# Fitting a minibinder to a Pantoea receiver protein

A phenylalanine on a helix is the most distinctive residue of this site on a response regulator receiver protein from Pantoea. Leucines, prolines and several polar or charged residues share the surface.

Target sequence: MSAKIWLVDDDTPLRESIAFLLKTLGYEVVDFAELGGFEACTPEPEAEPFSGCLLLDVPLADFNGPGWLEENKQRHPLLPVIIMDDHDIPEAYRQDAFAAFTKPLDVEQLLESIKQAMAESARRVEGWRSG

The binder has 68 residues and meets the site with two helices.

Starting binder: MPPKISKKQLNEVIERFDEKEADFTRRAKEEKKKKSEEEREKIDRRYAEFKEEIDSMKKILYKMSEDD

Computed backbone of the complex, before any changes:
């Protein structure tokens, strides 16, 4: 399983622009308008867990905050999460997320954070494979 | 460090971003025809945010061409 950027954002113009930028920079990107689309993606039993980075643009109708982040961490342990939000991001989200950004996005800082998250995922993959 | 791109690739990618901005503008104008003053103001704010984000993305792309 190759590392991917997983993008969830119901703001279609922004989602398409971010995905296009990231693909231009050489990343493999899979995007969804709804969190349920991402949640339907499941690794095969005994396959390597998903790796890369999840970009999660909130608010989303089916995102319940810290509970979702904790559950996702269990389901996808090799996949750091970056949160993007219109409002100040609660401290509880920052504790469970790799990074968090308020809009309008500082795209340069976002890209640096994505680079760092991808590197962290790669370190987690090495740890998982050695265990 | 982002990969370098040719001037031709840069122009093509910038044109794609300009098309996305133009499409947003066209759709916003149509949507505002059906909306109250309050809703029109929300659409204008979202457009300003989108433009700022697109401009930031274009800056990154220009750096990829100028990073010699």
């Amino acid at each position: 399983m190759s590392a991917k950027i997983w993008l969830v954002d119901d703001d279609t113009p922004l989602r398409e622009s971010i995905a296009f930028l990231l693909k231009t920079l050489g990343y493999e990107v899979v995007d969804f308008a709804e969190l349920g689309g991402f949640e339907a993606c499941t690794p095969e039993p005994e396959a390597e867990p998903f790796s890369g980075c999840l970009l999660l643009d909130v608010p989303l109708a089916d995102f319940n905050g810290p509970g979702w982040l904790e559950e996702n961490k269990q389901r996808h342990p090799l996949l750091p999460v970056i949160i993007m939000d219109d409002h100040d991001i609660p401290e509880a989200y920052r504790q469970d997320a790799f990074a968090a950004f308020t809009k309008p996005l500082d795209v340069e800082q976002l890209l640096e954070s994505i680079k760092q998250a991808m590197a962290e995922s790669a370190r987690r993959v090495e740890g998982w494979r050695s265990g | 460090m982002p990969p370098k791109i040719s001037k031709k690739q840069l122009n093509e990618v910038i044109e794609r971003f300009d098309e996305k901005e133009a499409d947003f503008t066209r759709r916003a104008k149509e949507e505002k025809k059906k909306k109250s003053e309050e809703e029109r103001e929300k659409i204008d704010r979202r457009y300003a945010e989108f433009k700022e984000e697109i401009d930031s993305m274009k800056k990154i792309l220009y750096k990829m061409s100028e990073d010699d």

All structures and effects on binding here are computed, not measured. Each trial edits the parent, meaning the best binder so far, and is compared with it.

## Trial 1

Suppose someone swaps in F50V. Is that an upgrade for binding?

Prediction: No, a large downgrade. Phe50, on binder helix 2, rests against target Pro13 and Leu14. With valine, no reliable binding arrangement emerges, perhaps because it cannot cover that nonpolar patch.

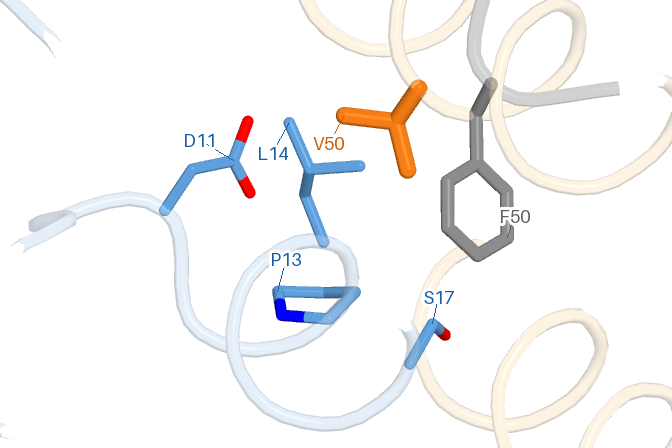
F50V near target Asp11, Pro13, Leu14 and Ser17, with the old side chain gray, the new one orange and target residues blue. Here and below, any dashes link polar atoms that lie close in one sampled model; the text follows the consensus of the predictions, so the two can differ.

## Trial 2

Could you assess whether P2L makes a better or a worse binder?

Prediction: Neither; it stays comparable. Either residue in this binder loop only grazes target Leu25, although neighboring binder Pro3 now settles against it. The edit is dropped.

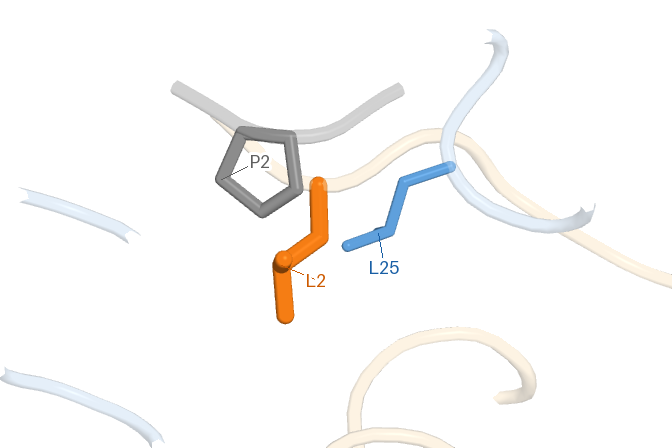
P2L beside target Leu25.

## Trial 3

Do K20T, R46V and F50M together impair binding?

Prediction: Yes, binding is impaired. The binder shifts, and its Thr20 hydrogen-bonds to target Ser17 and the Pro13 backbone. Binder Arg27 replaces Arg46 in a salt bridge to target Asp11, while Met50 loses the ring's packing on target Pro13 and Leu14. No single edit can be blamed.

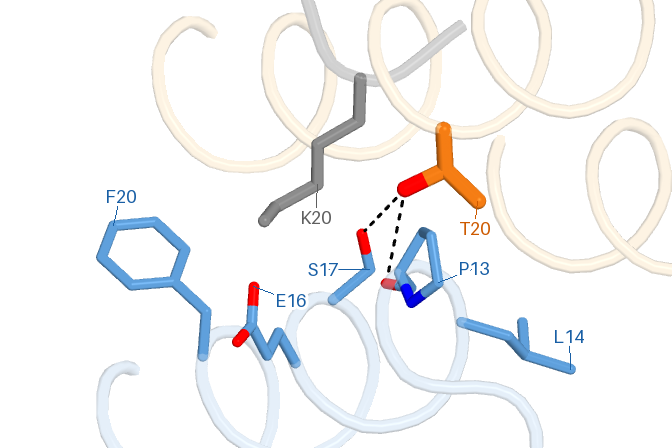
K20T near target Pro13, Glu16 and Ser17.

## Trial 4

If F17L and R46Y are adopted, are they worth keeping?

Prediction: No, binding declines. The parent's Phe17 lies against target Ser17, Phe20 and Leu21, and its Arg46 pairs with target Asp11. Without that ring and charge, the binder has no dependable placement.

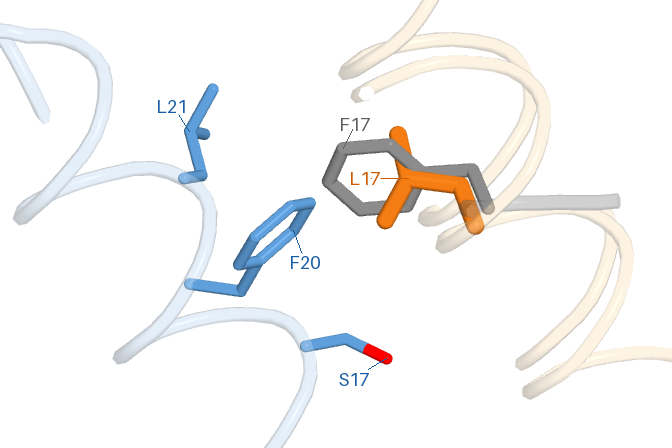
F17L near target Ser17, Phe20 and Leu21.

## Trial 5

Suppose V13A goes in. Is that an upgrade?

Prediction: Yes, an upgrade, and it becomes the parent. On binder helix 1, alanine keeps valine's contact with target Phe20 but gives up Thr24, while binder Lys20 gains packing against target Glu16. A smaller side chain may let the helix seat more comfortably.

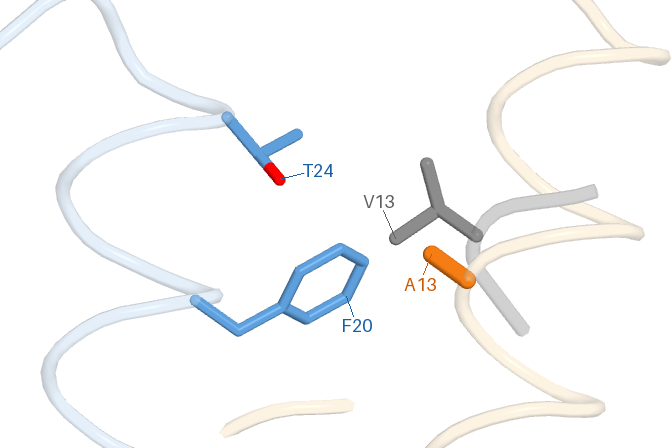
V13A beside target Phe20 and Thr24.

## Trial 6

Would you say F17L alone makes this binder better or worse?

Prediction: Neither, so the parent stays. Leucine holds on to target Phe20 while losing the ring's contacts with Ser17 and Leu21, which seem dispensable here. This casts suspicion on R46Y in trial 4, though the parents differ.

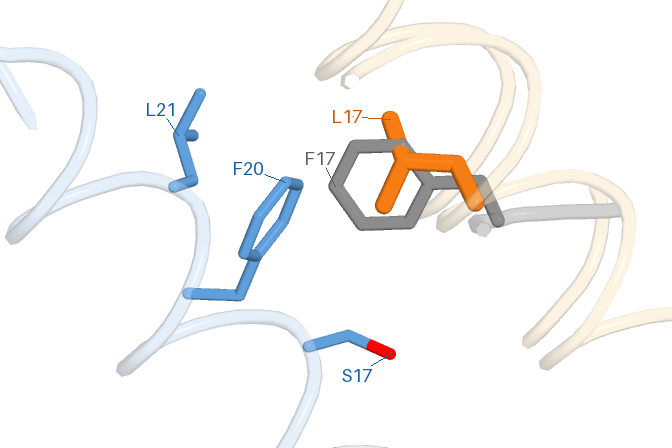
F17L with target Ser17, Phe20 and Leu21.

## Trial 7

Does combining F17L with F50Q impair binding?

Prediction: Yes, severely. No convincing complex forms. Since F17L alone is tolerated, F50Q is the likely cause: polar glutamine is probably a poor substitute for a ring beside target Pro13 and Leu14.

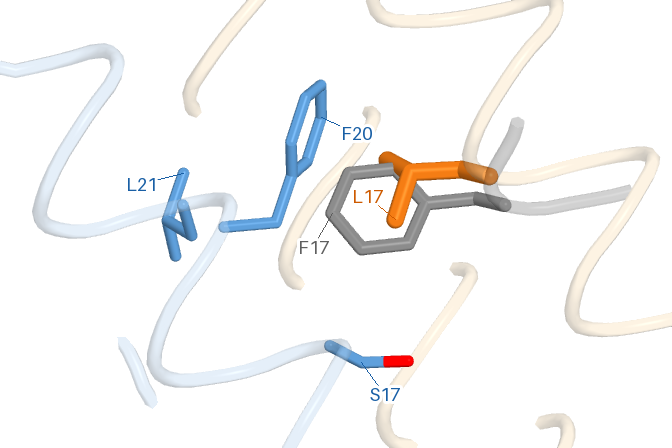
F17L alongside target Ser17, Phe20 and Leu21.

## Trial 8

Are A13E, K20H and E49D worth adopting together?

Prediction: No, binding declines. Binder Glu13 and His20 hydrogen-bond to target Thr24 and Ser17 respectively, and binder Asp49 meets target Pro104. However, the salt bridge from Lys20 to target Glu16 disappears. The new hydrogen bonds may not repay that loss and the cost of taking polar groups out of water.

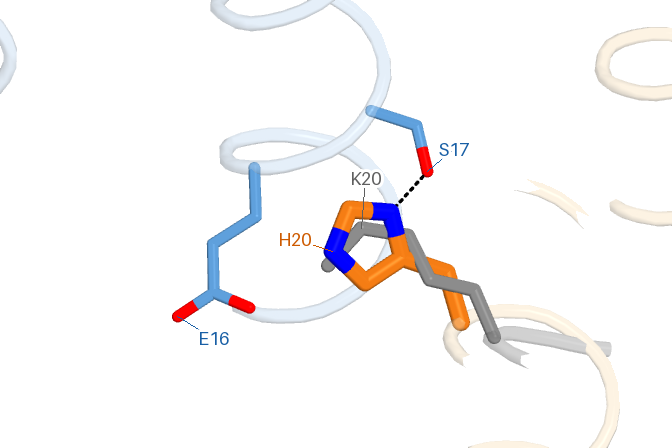
K20H beside target Glu16 and Ser17.

## Trial 9

Suppose someone introduces P3Y and F17I. Is that an upgrade?

Prediction: No, a downgrade. Tyr3 in the binder loop lies against target Leu25 and Tyr27, which proline hardly reaches. Binder Ile17, though, loses the ring's packing and only brushes target Phe20. Leucine keeps that contact in trial 6, so its loss may matter, but the edits are not separated.

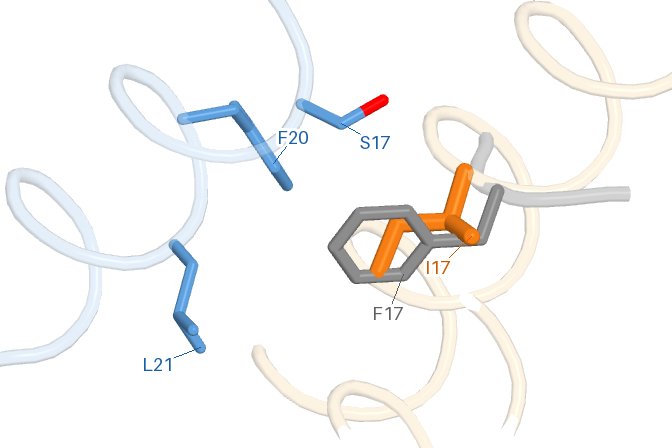
F17I near target Ser17, Phe20 and Leu21.

## Trial 10

Could you judge whether S56R gives a better or a worse binder?

Prediction: Neither, and it is not kept. On helix 2, arginine retains serine's contact with target Val107, adds Asp106 and hydrogen-bonds to the Leu105 backbone. The gains may be offset as binder Arg46 nears the similarly charged target Lys103 and binder Lys20 leaves target Ser17.

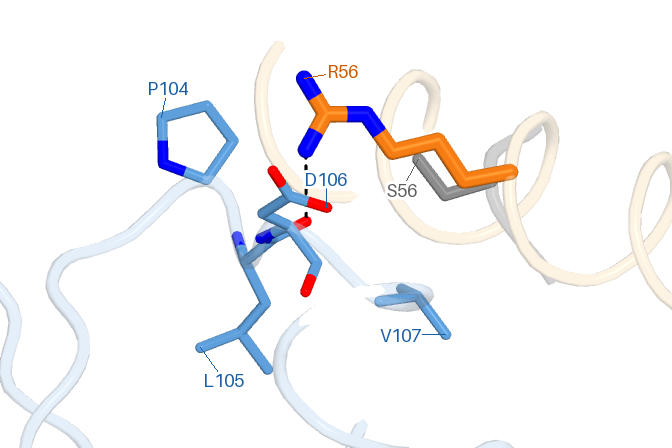
S56R near target Leu105, Asp106 and Val107.

## Trial 11

Does E53R impair binding to the target?

Prediction: Yes, greatly. Glu53 on binder helix 2 sits against target Leu14 and Leu105, and with arginine no credible complex remains. Extra length, or repulsion from target Lys103, could be responsible.

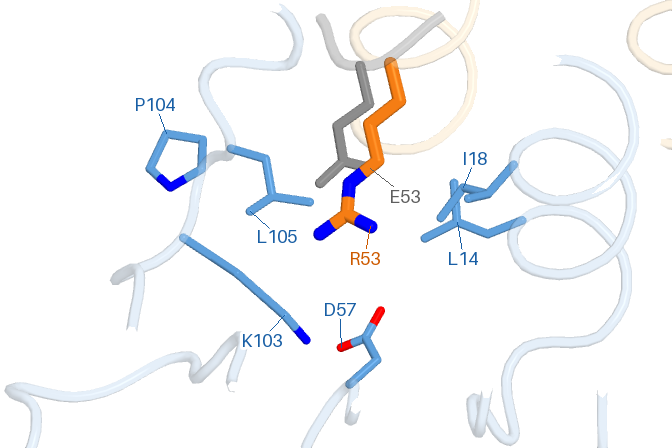
E53R among target Leu14, Lys103, Pro104 and Leu105.

## Trial 12

If K20M is adopted, is it worth keeping?

Prediction: Yes, binding improves, and this is the new parent. The helix 1 position trades its salt bridge with target Glu16 for packing against Phe20, still touching Ser17. Flexible, nonpolar methionine plausibly suits the aromatic ring well enough to outweigh the lost charge pair.

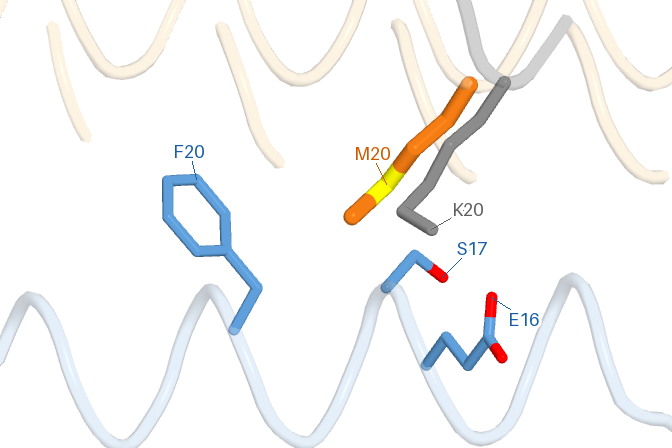
K20M beside target Glu16, Ser17 and Phe20.

## Trial 13

Suppose A13F, E53I and I60V go in together. Is that an upgrade?

Prediction: No, a large downgrade. Binder Phe13 adds contact with target Thr24, and binder Ile53 presses more firmly on target Leu14 and Leu105. The shorter binder Val60 keeps target Leu111 but loses Val107. The contacts alone do not explain so large a drop.

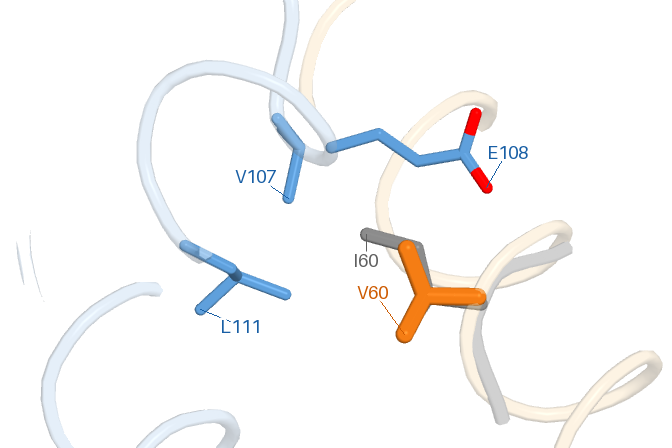
I60V near target Val107, Glu108 and Leu111.

## Trial 14

Do R46K and L61V turn this into a better or a worse binder?

Prediction: Neither; the parent stands. On binder helix 2, Lys46 loses the salt bridge to target Asp11, and Val61 only skims target Leu21 and Thr24, where leucine packs. Binder Ile60 now reaches target Leu21, perhaps compensating.

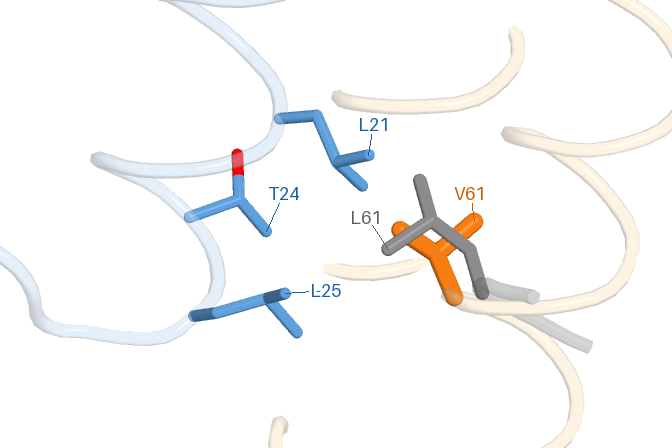
L61V near target Leu21, Thr24 and Leu25.

## Trial 15

Do P2L, S6T and S56G impair binding?

Prediction: No, they improve it, and all carry forward. In the binder loop, Leu2 grazes target Leu25 and Thr6 makes no lasting contact, while Gly56 on helix 2 nearly lets go of target Val107. Binder Met20, Phe50 and Glu52 gain packing on target Glu16, Leu14 and Pro104 respectively, though other contacts lapse. The helices may settle differently, but the cause is unclear.

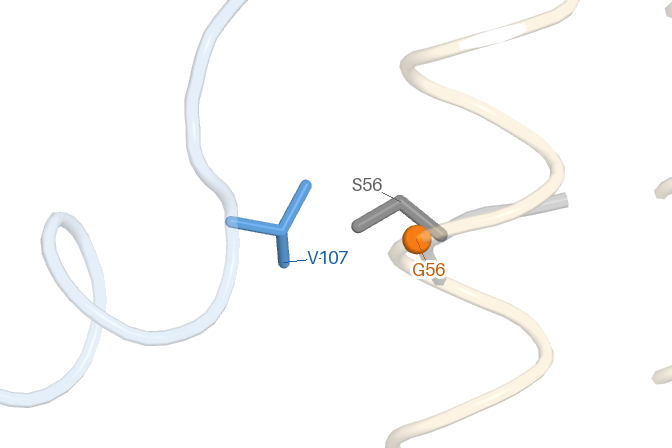
S56G beside target Val107.

## Trial 16

If K63G is adopted, is it worth keeping?

Prediction: No, binding declines. Binder Lys63 forms a salt bridge with target Glu108. Glycine removes it and may also loosen the end of helix 2.

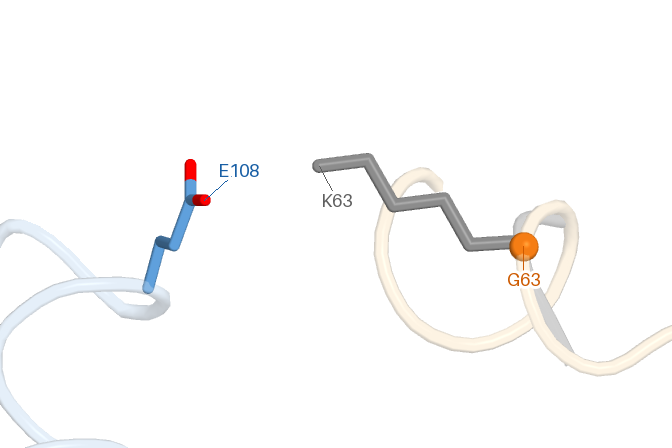
K63G beside target Glu108.

## Trial 17

Suppose someone swaps in E49D alone. Is that an upgrade?

Prediction: No, more of a wash, so the parent remains. Both acidic side chains reach target Pro104 from helix 2, suggesting that length matters little here.

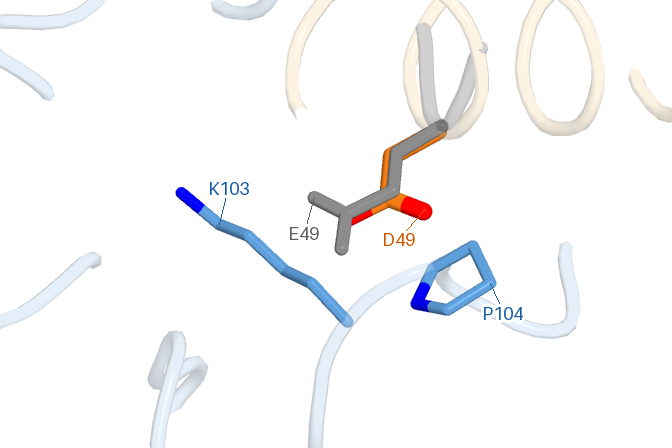
E49D near target Lys103 and Pro104.

## Trial 18

Could you assess whether K59R and M64N make a better or a worse binder?

Prediction: A better binder, and both edits stay. On helix 2, Arg59 forms a salt bridge to target Glu108 that lysine does not, while Asn64 keeps target Leu25 but loses Thr24. Binder Leu2 also tucks against target Leu25, Tyr27 and Lys115. The added charge pair may help, though neither edit is tested alone.

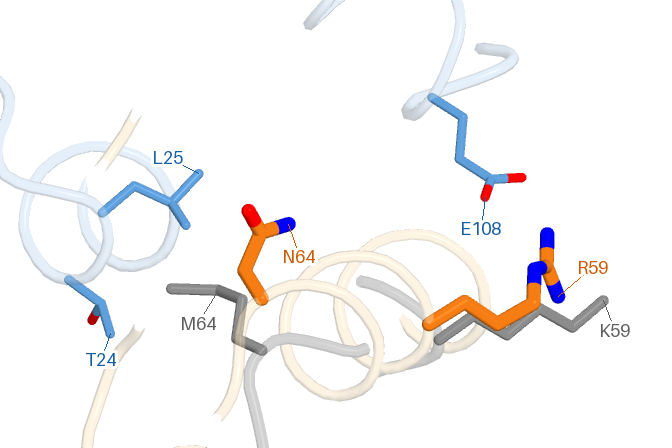
M64N and K59R near target Thr24, Leu25 and Glu108.

## What does this target want from a binder?

The best design, from trial 18, carries P2L, S6T, V13A, K20M, S56G, K59R and M64N. It is predicted to bind far better than the start, with a confidently modelled interface.

Final binder: MLPKITKKQLNEAIERFDEMEADFTRRAKEEKKKKSEEEREKIDRRYAEFKEEIDGMKRILYKNSEDD

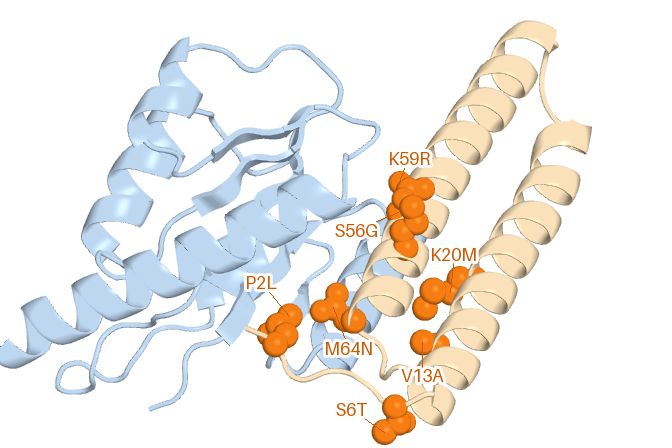
The final complex, with the target pale blue, the binder pale orange and side chains that differ from the start as orange spheres.

On binder helix 1, the predictions favor nonpolar side chains around target Phe20: a small alanine at 13, phenylalanine or leucine at 17, and methionine at 20.

On helix 2, they favor aromatic Phe50 against target Pro13 and Glu53 beside the target Leu105 backbone. Binder Met57, Ile60 and Leu61 cover the hydrophobic surface around target Leu21 and Val107, although Met57 is never varied. Positive charge facing target Glu108 appears useful, most clearly at binder position 63 and possibly at 59.

The predictions argue against valine or glutamine at binder position 50, arginine at 53 and glycine at 63. They also caution against trading established packing or salt bridges for extra hydrogen bonds, which bring no computed gain in these trials.